Target, a DUF2623 family protein from Enterobacteriaceae (possibly one domain of it): MKNEFARGVMDGMKSQHPQEIAAFTDYRADYKRGFILGYCHQLERRYGEMALAAWKAGILTRRYGLDQALMREFFTDFRSERLVRSFNRGYQEAAALPAPGAAA

Starting binder, an antibody Fv: VH: QVQLQESGPGLVKPSETLSLTCAVSGYSISGKYWWGWIRQPPGKGLEWIGSIYHTGTAYYNPSLKSRVTISVDTSKNQFSLKLSSVTAADTAVYYCAGRYQDDYYFDNWGQGTLVTVSS VL: QSVLTQPPSVSAAPGQKVTISCSGSSSRLRYVFVSWYQQLPGTAPKLLIYDDDERPSGIPDRFSGSKSGTSATLGITGLQTGDEADYYCGTRYGNYKVVFGGGTKLEIK

In silico complex, binder last:
């Protein structure tokens, strides 16, 4: 069996923008989680801002229909709750923001 | 526990270079701090000048970038500011300050030093 | 580019409460964390609030912070004459840009 999480991480690190949920129709949840984390790692490298990465991860977690608590664990930092707070804000804001396909 | 102290000339002539040093005590300058310079013209607000990491990586306010250099001297536990071609508009209280790692604030500030640009 | 806008001044009587706003012009304020500094006359700025709403040790709970969307707010209750100072909000975008608000003078009348 291939490691779908690791494959997702590798694909996310190469992606210039997040994929629409429709692109993941036949993908497993662990692939999607990996993709979010890889994409967010790339964002962090690109902008030098982990809070942006965590916030975007929260948005994508909700849009991909993934479990909030499970994904939030990846943003735990013993020095502060800052990244968890940004993740939760993104997750909350995704509910208020129109998805491109959903809102139209 | 981290303490910062500015030093340097309080009077600088127009067109010359303003030069200040910040001595860091109670903490190694090679720790995980971004070391910053912020200034405040009399009666006005705070203006970030720039920040430096102990590796020498520095970032500057775009409005000052052409005239500013910040350096670090790890052997003396100090960092410095040079601002070239000064005018009366550069008269201000100059603060050094420290921001830890990924924090969004400066947690330690020097007492500030007034630098007057006058002919 | 990104400017944090504060009212130039606010005033209130001792014992009252005030709020001081700090508004960003871009959506970037949504995902960063805002700090507040008190600057008493003739002194260096002192951290009052960090991470939008956290108080450092030694700061009384009559100082509070919040942030919603692109607007941050400092609240001060039980105003004392010693609270007369300039108040600044601040944040950073990445490691390459630090921004401060223009400052708000609090007068106790």
């Amino acid at each position: 069996m291939k490691n779908e999480f690791a494959r997702g991480v590798m694909d996310g690190m190469k992606s210039q923008h997040p994929q629409e949920i429709a692109a993941f129709t036949d993908y497993r949840a662990d692939y999607k989680r990996g993709f979010i984390l890889g994409y967010c790692h790339q964002l962090e490298r690109r902008y030098g801002e982990m809070a942006l990465a965590a916030w975007k991860a929260g948005i994508l977690t909700r849009r991909y229909g993934l479990d909030q608590a499970l994904m939030r664990e990846f943003f735990t930092d013993f020095r502060s709750e800052r990244l968890v707070r940004s993740f939760n804000r993104g997750y909350q804001e995704a509910a208020a923001l129109p998805a491109p396909g959903a809102a139209a | 526990q981290v303490q910062l102290q500015e030093s340097g000339p309080g009077l600088v002539k127009p067109s010359e270079t303003l030069s200040l040093t910040c001595a860091v005590s109670g903490y190694s300058i090679s720790g995980k701090y971004w070391w910053g310079w912020i200034r405040q013209p009399p009666g006005k607000g705070l203006e970030w000048i720039g920040s430096i990491y102990h590796t020498g990586t520095a970032y500057y306010n775009p409005s000052l970038k052409s005239r500013v250099t910040i350096s670090v001297d790890t052997s003396k536990n100090q960092f410095s500011l040079k601002l070239s071609s000064v005018t009366a508009a550069d008269t201000a209280v100059y603060y050094c300050a420290g921001r830890y790692q990924d924090d969004y604030y400066f947690d330690n500030w020097g007492q500030g030093t007034l630098v007057t640009v006058s002919s | 580019q990104s400017v944090l806008t504060q009212p130039p001044s606010v005033s209130a009587a001792p014992g009252q409460k005030v709020t001081i706003s700090c508004s960003g012009s871009s959506s970037r304020l949504r995902y960063v964390f805002v700090s507040w500094y008190q600057q008493l006359p003739g002194t260096a700025p002192k951290l009052l609030i960090y991470d939008d709403d956290e108080r450092p040790s030694g700061i009384p709970d009559r100082f509070s912070g919040s942030k919603s969307g692109t607007s941050a707010t400092l609240g001060i209750t039980g105003l004392q004459t010693g609270d007369e100072a300039d108040y600044y909000c601040g944040t950073r975008y990445g490691n390459y840009k630090v921004v401060f608000g223009g400052g708000t003078k609090l007068e106790i009348k």

The site is mostly helical. The target offers a basic stretch (Arg79, Arg82, Arg85, Arg89), acidic residues including Glu49 and Glu93, and a hydrophobic patch (Ala51, Leu52, Trp55). Numbering is sequential along each chain, not by an antibody scheme. All structures and binding effects here, however plausible, are computed rather than measured.

## Mutant 1

The edits are heavy-chain p.Gln101Glu + p.Tyr104Asp, both in CDR-H3. Gln101 grazes target Arg79; Tyr104 hydrogen-bonds to target Glu49 and rests against Arg82. In a word, the prediction is worse, and by far. No reliable pose emerges. Losing the ring and placing an acid near Glu49 may both hurt. The start remains the running best.

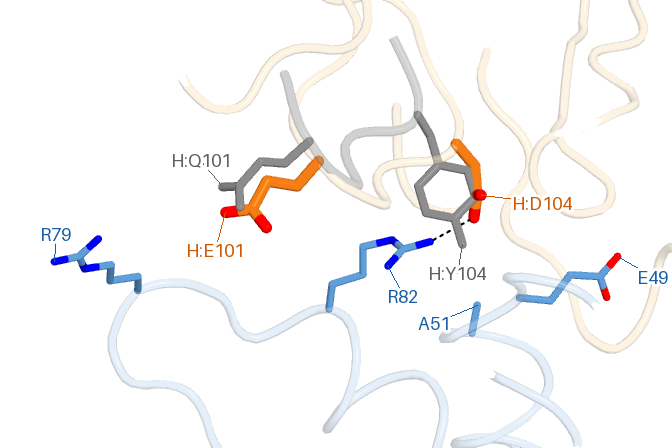
Heavy-chain p.Gln101Glu + p.Tyr104Asp, with old side chains gray, new ones orange, and target Glu49, Ala51, Arg79 and Arg82 blue. Each close-up shows one of several predicted models, with close polar atoms joined by dashes; only those that persist from model to model count as bonds in the text.

## Mutant 2

Heavy-chain p.Tyr104Leu + light-chain p.Asp53Ile replaces the same tyrosine and a CDR-L2 salt bridge to target Arg85. Note: the pair is expected to weaken the complex greatly. Its placement is uncertain, plausibly because aliphatic side chains supply neither the hydrogen bond nor the charge. Both edits are dropped.

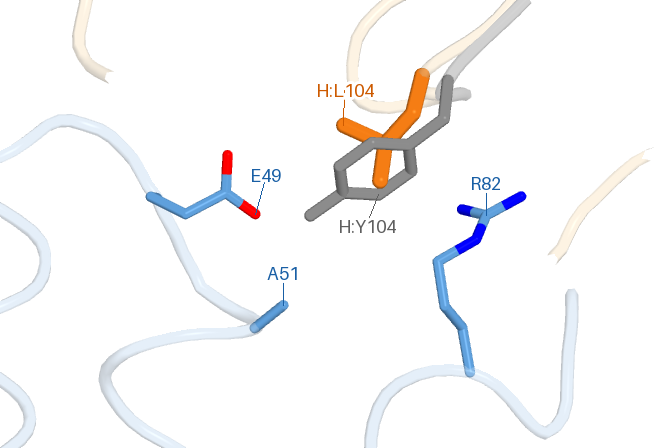
Heavy-chain p.Tyr104Leu, overlaid on the earlier pose, with target Glu49, Ala51 and Arg82.

## Mutant 3

The binder receives heavy-chain p.Gln101Asp + light-chain p.Arg92Glu. Gln101 brushes target Arg79, while Arg92 in CDR-L3 forms a salt bridge with target Glu49. The predicted outcome is a steep decline. No dependable pose results. The charge reversal facing Glu49 is the likelier cause, though it is not tested alone. Neither edit is kept.

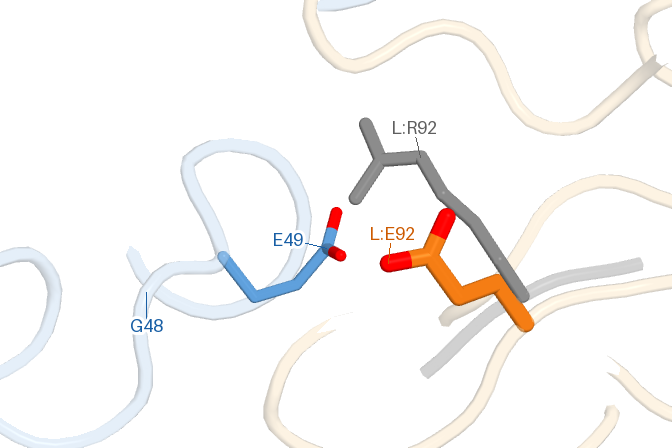
Light-chain p.Arg92Glu, overlaid on the earlier pose, with target Gly48 and Glu49.

## Mutant 4

Light-chain p.Phe33Glu + p.Asp53Thr alters a CDR-L1 ring lying against target Arg82, Arg85 and Arg89, and the acid paired with Arg85. Here is the call: predicted binding is sharply down. The model finds no convincing arrangement. Arginines offer flat surfaces as well as charge, so glutamate may be a poor substitute for the ring, and threonine cannot keep the salt bridge. The running best stands.

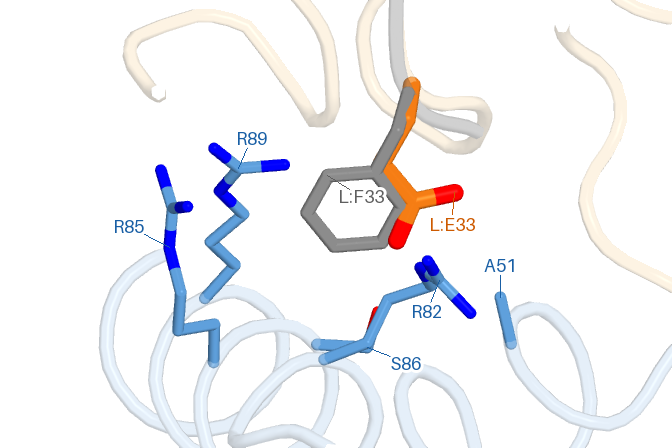
Light-chain p.Phe33Glu, overlaid on the earlier pose, with target Arg82, Arg85 and Arg89.

## Mutant 5

Heavy-chain p.Asp103Glu + light-chain p.Asp52Asn changes the acids bridging to target Arg82 and Arg89, respectively. As for this pair, the binder is modelled as binding about as well as before. The pose shifts: Glu103 still pairs with Arg82, and Asn52 has no lasting contact. The Arg89 bridge may be dispensable, at least in this pose. The edits are not carried forward.

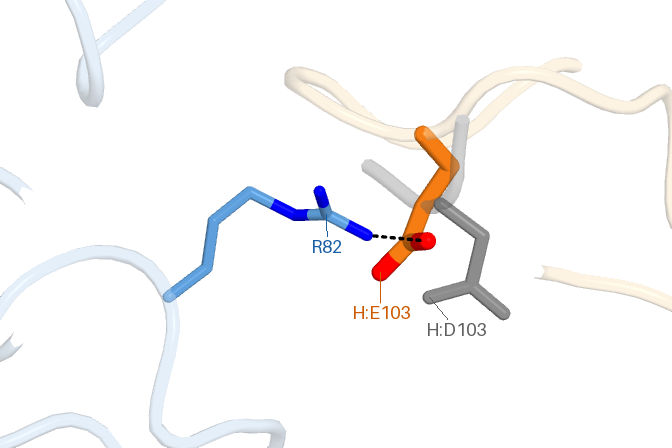
Heavy-chain p.Asp103Glu with target Arg82.

## Mutant 6

In heavy-chain p.Asp103Gly + light-chain p.Tyr96Asn, the outgoing aspartate pairs with target Arg82 and the CDR-L3 tyrosine only skims target Tyr47. Summed up briefly, the prediction is much worse. The pose is unresolved. Glycine removes the charge that glutamate preserved and may loosen the loop, though the second edit could contribute. Both are discarded.

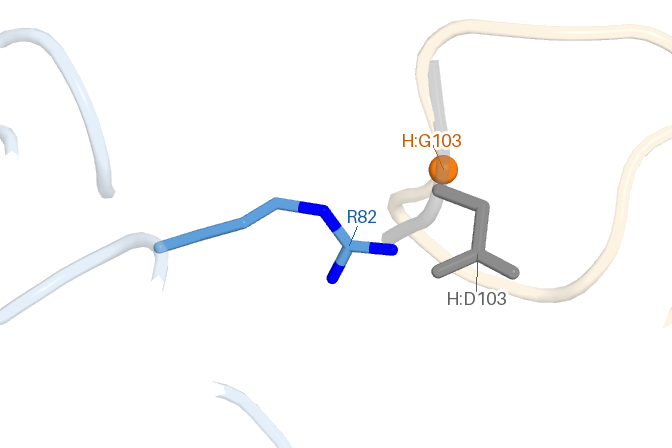
Heavy-chain p.Asp103Gly with target Arg82.

## Mutant 7

Heavy-chain p.Asp103Asn + light-chain p.Asp52Ser revisits the partners of target Arg82 and Arg89. Note: a far weaker complex is expected, and no trustworthy pose appears. Mutant 5 tolerates a neutral light-chain residue 52, which points to the lost charge at heavy-chain 103, although serine may differ from asparagine. The running best is unchanged.

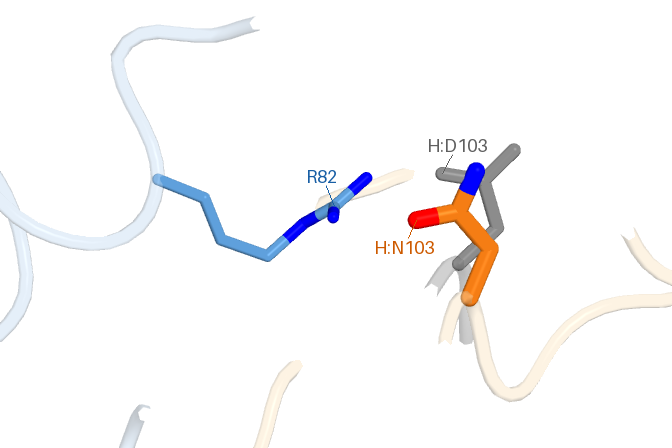
Heavy-chain p.Asp103Asn, overlaid on the earlier pose, with target Arg82.

## Mutant 8

The change is light-chain p.Asp51Leu + p.Gly94Arg. Asp51 in CDR-L2 has a salt bridge to target Arg82 and a backbone hydrogen bond with Arg85; Gly94 in CDR-L3 has a backbone hydrogen bond with target Glu49. The computed outcome is a large decline, without a settled pose. Leucine forfeits the charge, and arginine may crowd the close approach that glycine allows. Neither is retained.

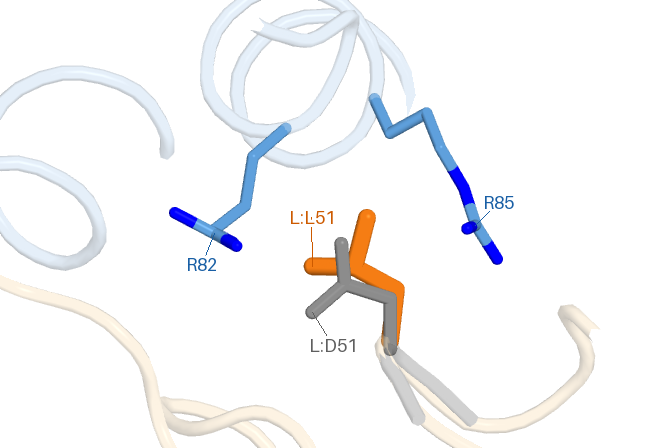
Light-chain p.Asp51Leu, overlaid on the earlier pose, with target Arg82 and Arg85.

## Mutant 9

Light-chain p.Asp51Gln + p.Asp53Ser replaces the CDR-L2 acids facing target Arg82 and Arg85. The call: predicted binding is far down. The binder cannot be placed with confidence, suggesting that polarity without charge is insufficient here. The start is still the running best.

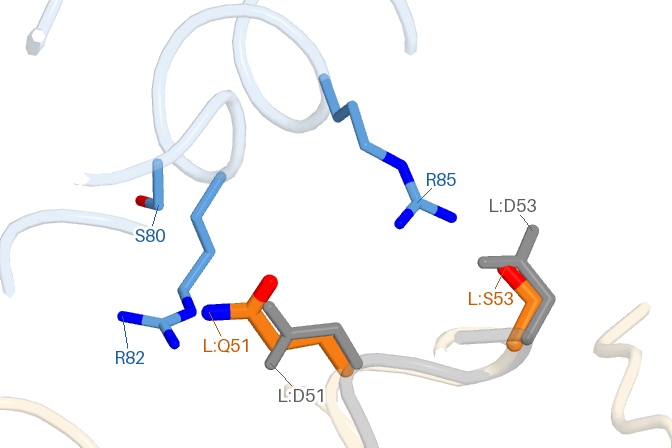
Light-chain p.Asp51Gln + p.Asp53Ser, overlaid on the earlier pose, with target Ser80, Arg82 and Arg85.

## Mutant 10

Light-chain p.Tyr31Trp + p.Val32Ala falls in CDR-L1, where Tyr31 sits against target Leu52 and Trp55 and Val32 just reaches Arg89. With these edits, the binder ends up with better predicted binding. Trp31 keeps the old packing, extends it to target Glu49 and Ala51, and gains a backbone hydrogen bond with Ser86. Ala32 still only grazes Arg89. The larger ring probably covers the hydrophobic patch more fully, though the alanine may help. This mutant becomes the running best.

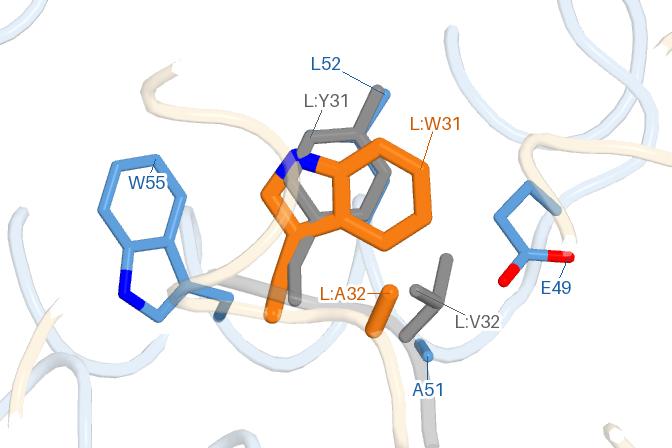
Light-chain p.Tyr31Trp + p.Val32Ala with target Glu49, Ala51, Leu52 and Trp55.

## Mutant 11

The edits are heavy-chain p.Gln101Asp + light-chain p.Glu54Lys. Gln101 now has no steady target contact, and Glu54 in CDR-L2 brushes target Arg85. The one-word prediction is better. Asp101 forms a salt bridge with target Arg79. Elsewhere, heavy-chain Asp102 gains a bridge to target Arg82, and light-chain Arg28 to target Glu49. These pairings may outweigh the like charge that Lys54 puts near Arg85. The result also strengthens the suspicion against light-chain p.Arg92Glu in mutant 3. Both edits join the running best.

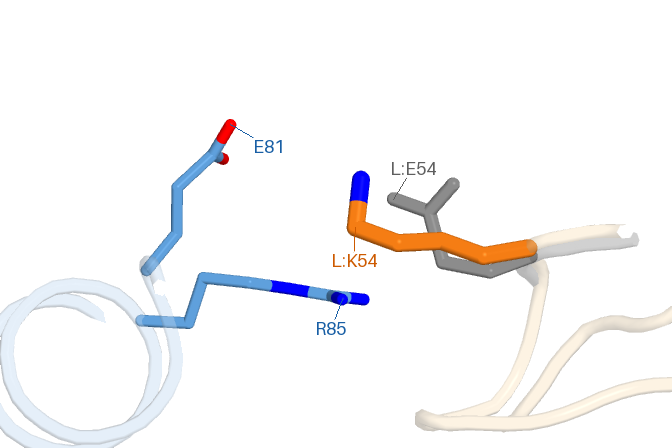
Light-chain p.Glu54Lys with target Glu81 and Arg85.

## Mutant 12

Light-chain p.Phe33Leu + p.Asp53Ser replaces the ring against target Arg82, Arg85 and Arg89, along with the Arg85 salt bridge. Note: this is expected to weaken the complex severely. No credible pose is found. Leucine is hydrophobic but lacks a flat face, though the missing acid could equally be responsible. Mutant 11 remains the running best.

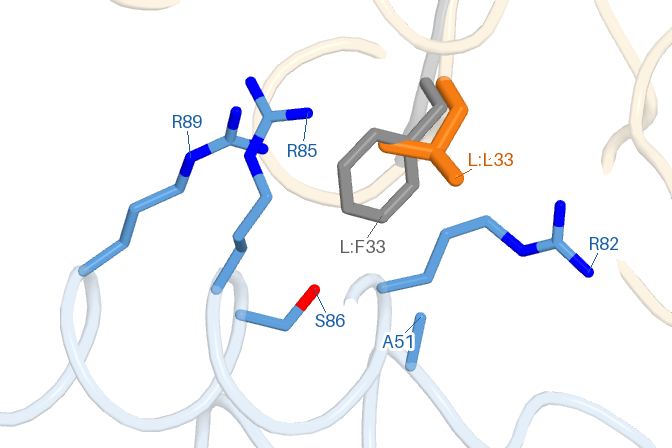
Light-chain p.Phe33Leu, overlaid on the earlier pose, with target Arg82, Arg85 and Arg89.

## Mutant 13

The binder takes heavy-chain p.Asp101Trp + light-chain p.Phe33Asp, at the partner of target Arg79 and the ring among the other arginines. The predicted outcome is a major decline, with the pose left uncertain. Every replacement of Phe33 so far accompanies a large loss, suggesting the ring matters, but each also removes a salt bridge elsewhere. The edits are dropped.

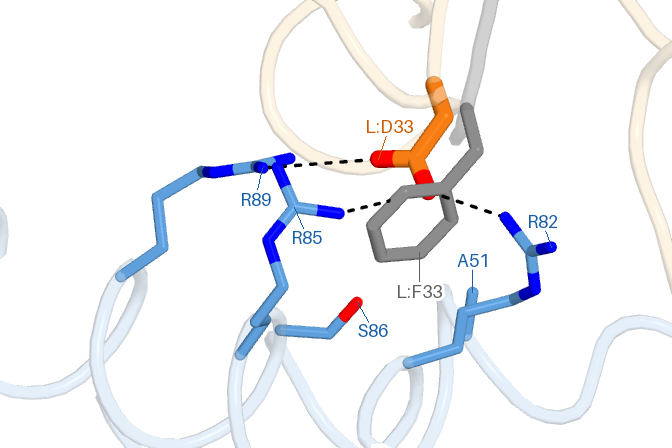
Light-chain p.Phe33Asp with target Arg82, Arg85 and Arg89.

## Mutant 14

Next is heavy-chain p.Trp34Tyr + light-chain p.Tyr93Lys. Trp34 in CDR-H1 makes no persistent target contact, and Tyr93 in CDR-L3 skims target Glu49. Here is the call: predicted binding is up. Tyr34 stays out of steady contact and Lys93 only skims Glu49, so the contacts do not explain the gain. Longer-range attraction to Glu49 is one possibility. This mutant becomes the running best.

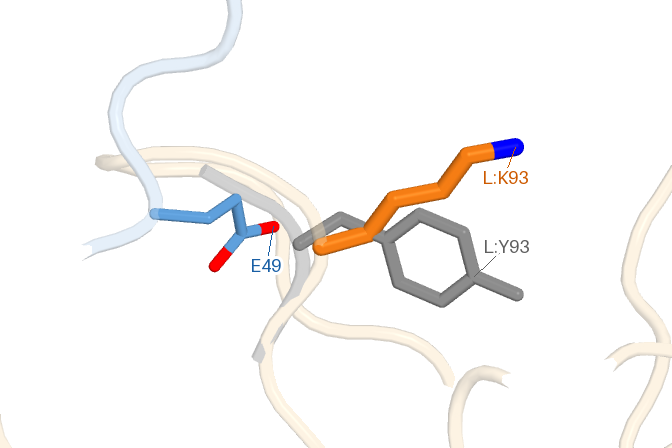
Light-chain p.Tyr93Lys with target Glu49.

## Mutant 15

The edits are heavy-chain p.Tyr104Phe + light-chain p.Asp51Thr. Both old residues lie against target Arg82; Asp51 also forms a salt bridge with it and a backbone hydrogen bond with Arg85. As for this mutant, predicted binding ends up far worse, and no firm pose emerges. Phenylalanine keeps the ring, so the lost acid is the likelier cause, consistent with mutants 8 and 9. Neither edit is kept.

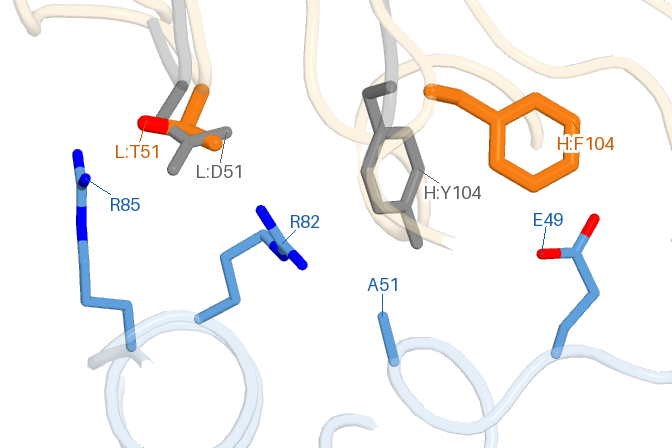
Heavy-chain p.Tyr104Phe + light-chain p.Asp51Thr, overlaid on the earlier pose, with target Glu49, Arg82 and Arg85.

## Final design

The overall best is mutant 14: VH: QVQLQESGPGLVKPSETLSLTCAVSGYSISGKYYWGWIRQPPGKGLEWIGSIYHTGTAYYNPSLKSRVTISVDTSKNQFSLKLSSVTAADTAVYYCAGRYDDDYYFDNWGQGTLVTVSS VL: QSVLTQPPSVSAAPGQKVTISCSGSSSRLRWAFVSWYQQLPGTAPKLLIYDDDKRPSGIPDRFSGSKSGTSATLGITGLQTGDEADYYCGTRKGNYKVVFGGGTKLEIK

It carries heavy-chain p.Trp34Tyr + p.Gln101Asp and light-chain p.Tyr31Trp + p.Val32Ala + p.Glu54Lys + p.Tyr93Lys. Its predicted binding is far better than the start's, with a confidently modelled interface. Light-chain Ala32 now has a backbone hydrogen bond with target Arg89. The bridges from heavy-chain Asp101 and light-chain Arg92 are not among the final contacts, so neither looks essential.

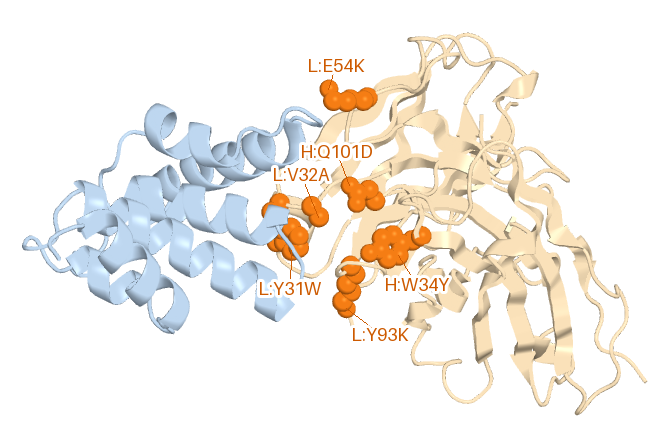
The final complex, with the target pale blue, the binder pale orange, and side chains that differ from the start as orange spheres.

## What the target wants

Although no edit is tested alone, the predictions favor acids facing the target's arginines: heavy-chain 102 and 103 and light-chain 51 for Arg82, and light-chain 53 for Arg85. Glutamate appears acceptable at heavy-chain 103, and the acid at light-chain 52 seems less critical.

They also favor aromatic rings at heavy-chain 104 and light-chain 33 against the arginines, and tryptophan at light-chain 31 over the hydrophobic patch. Light-chain Arg28 and Arg30 complement target Glu49 and Glu93, while light-chain Gly94 provides a backbone contact with Glu49.

The changes to avoid, on these predictions, are neutralizing the acids at heavy-chain 103 or light-chain 51 and 53, trading the interface rings for aliphatic or acidic side chains, and placing negative charge beside target Glu49.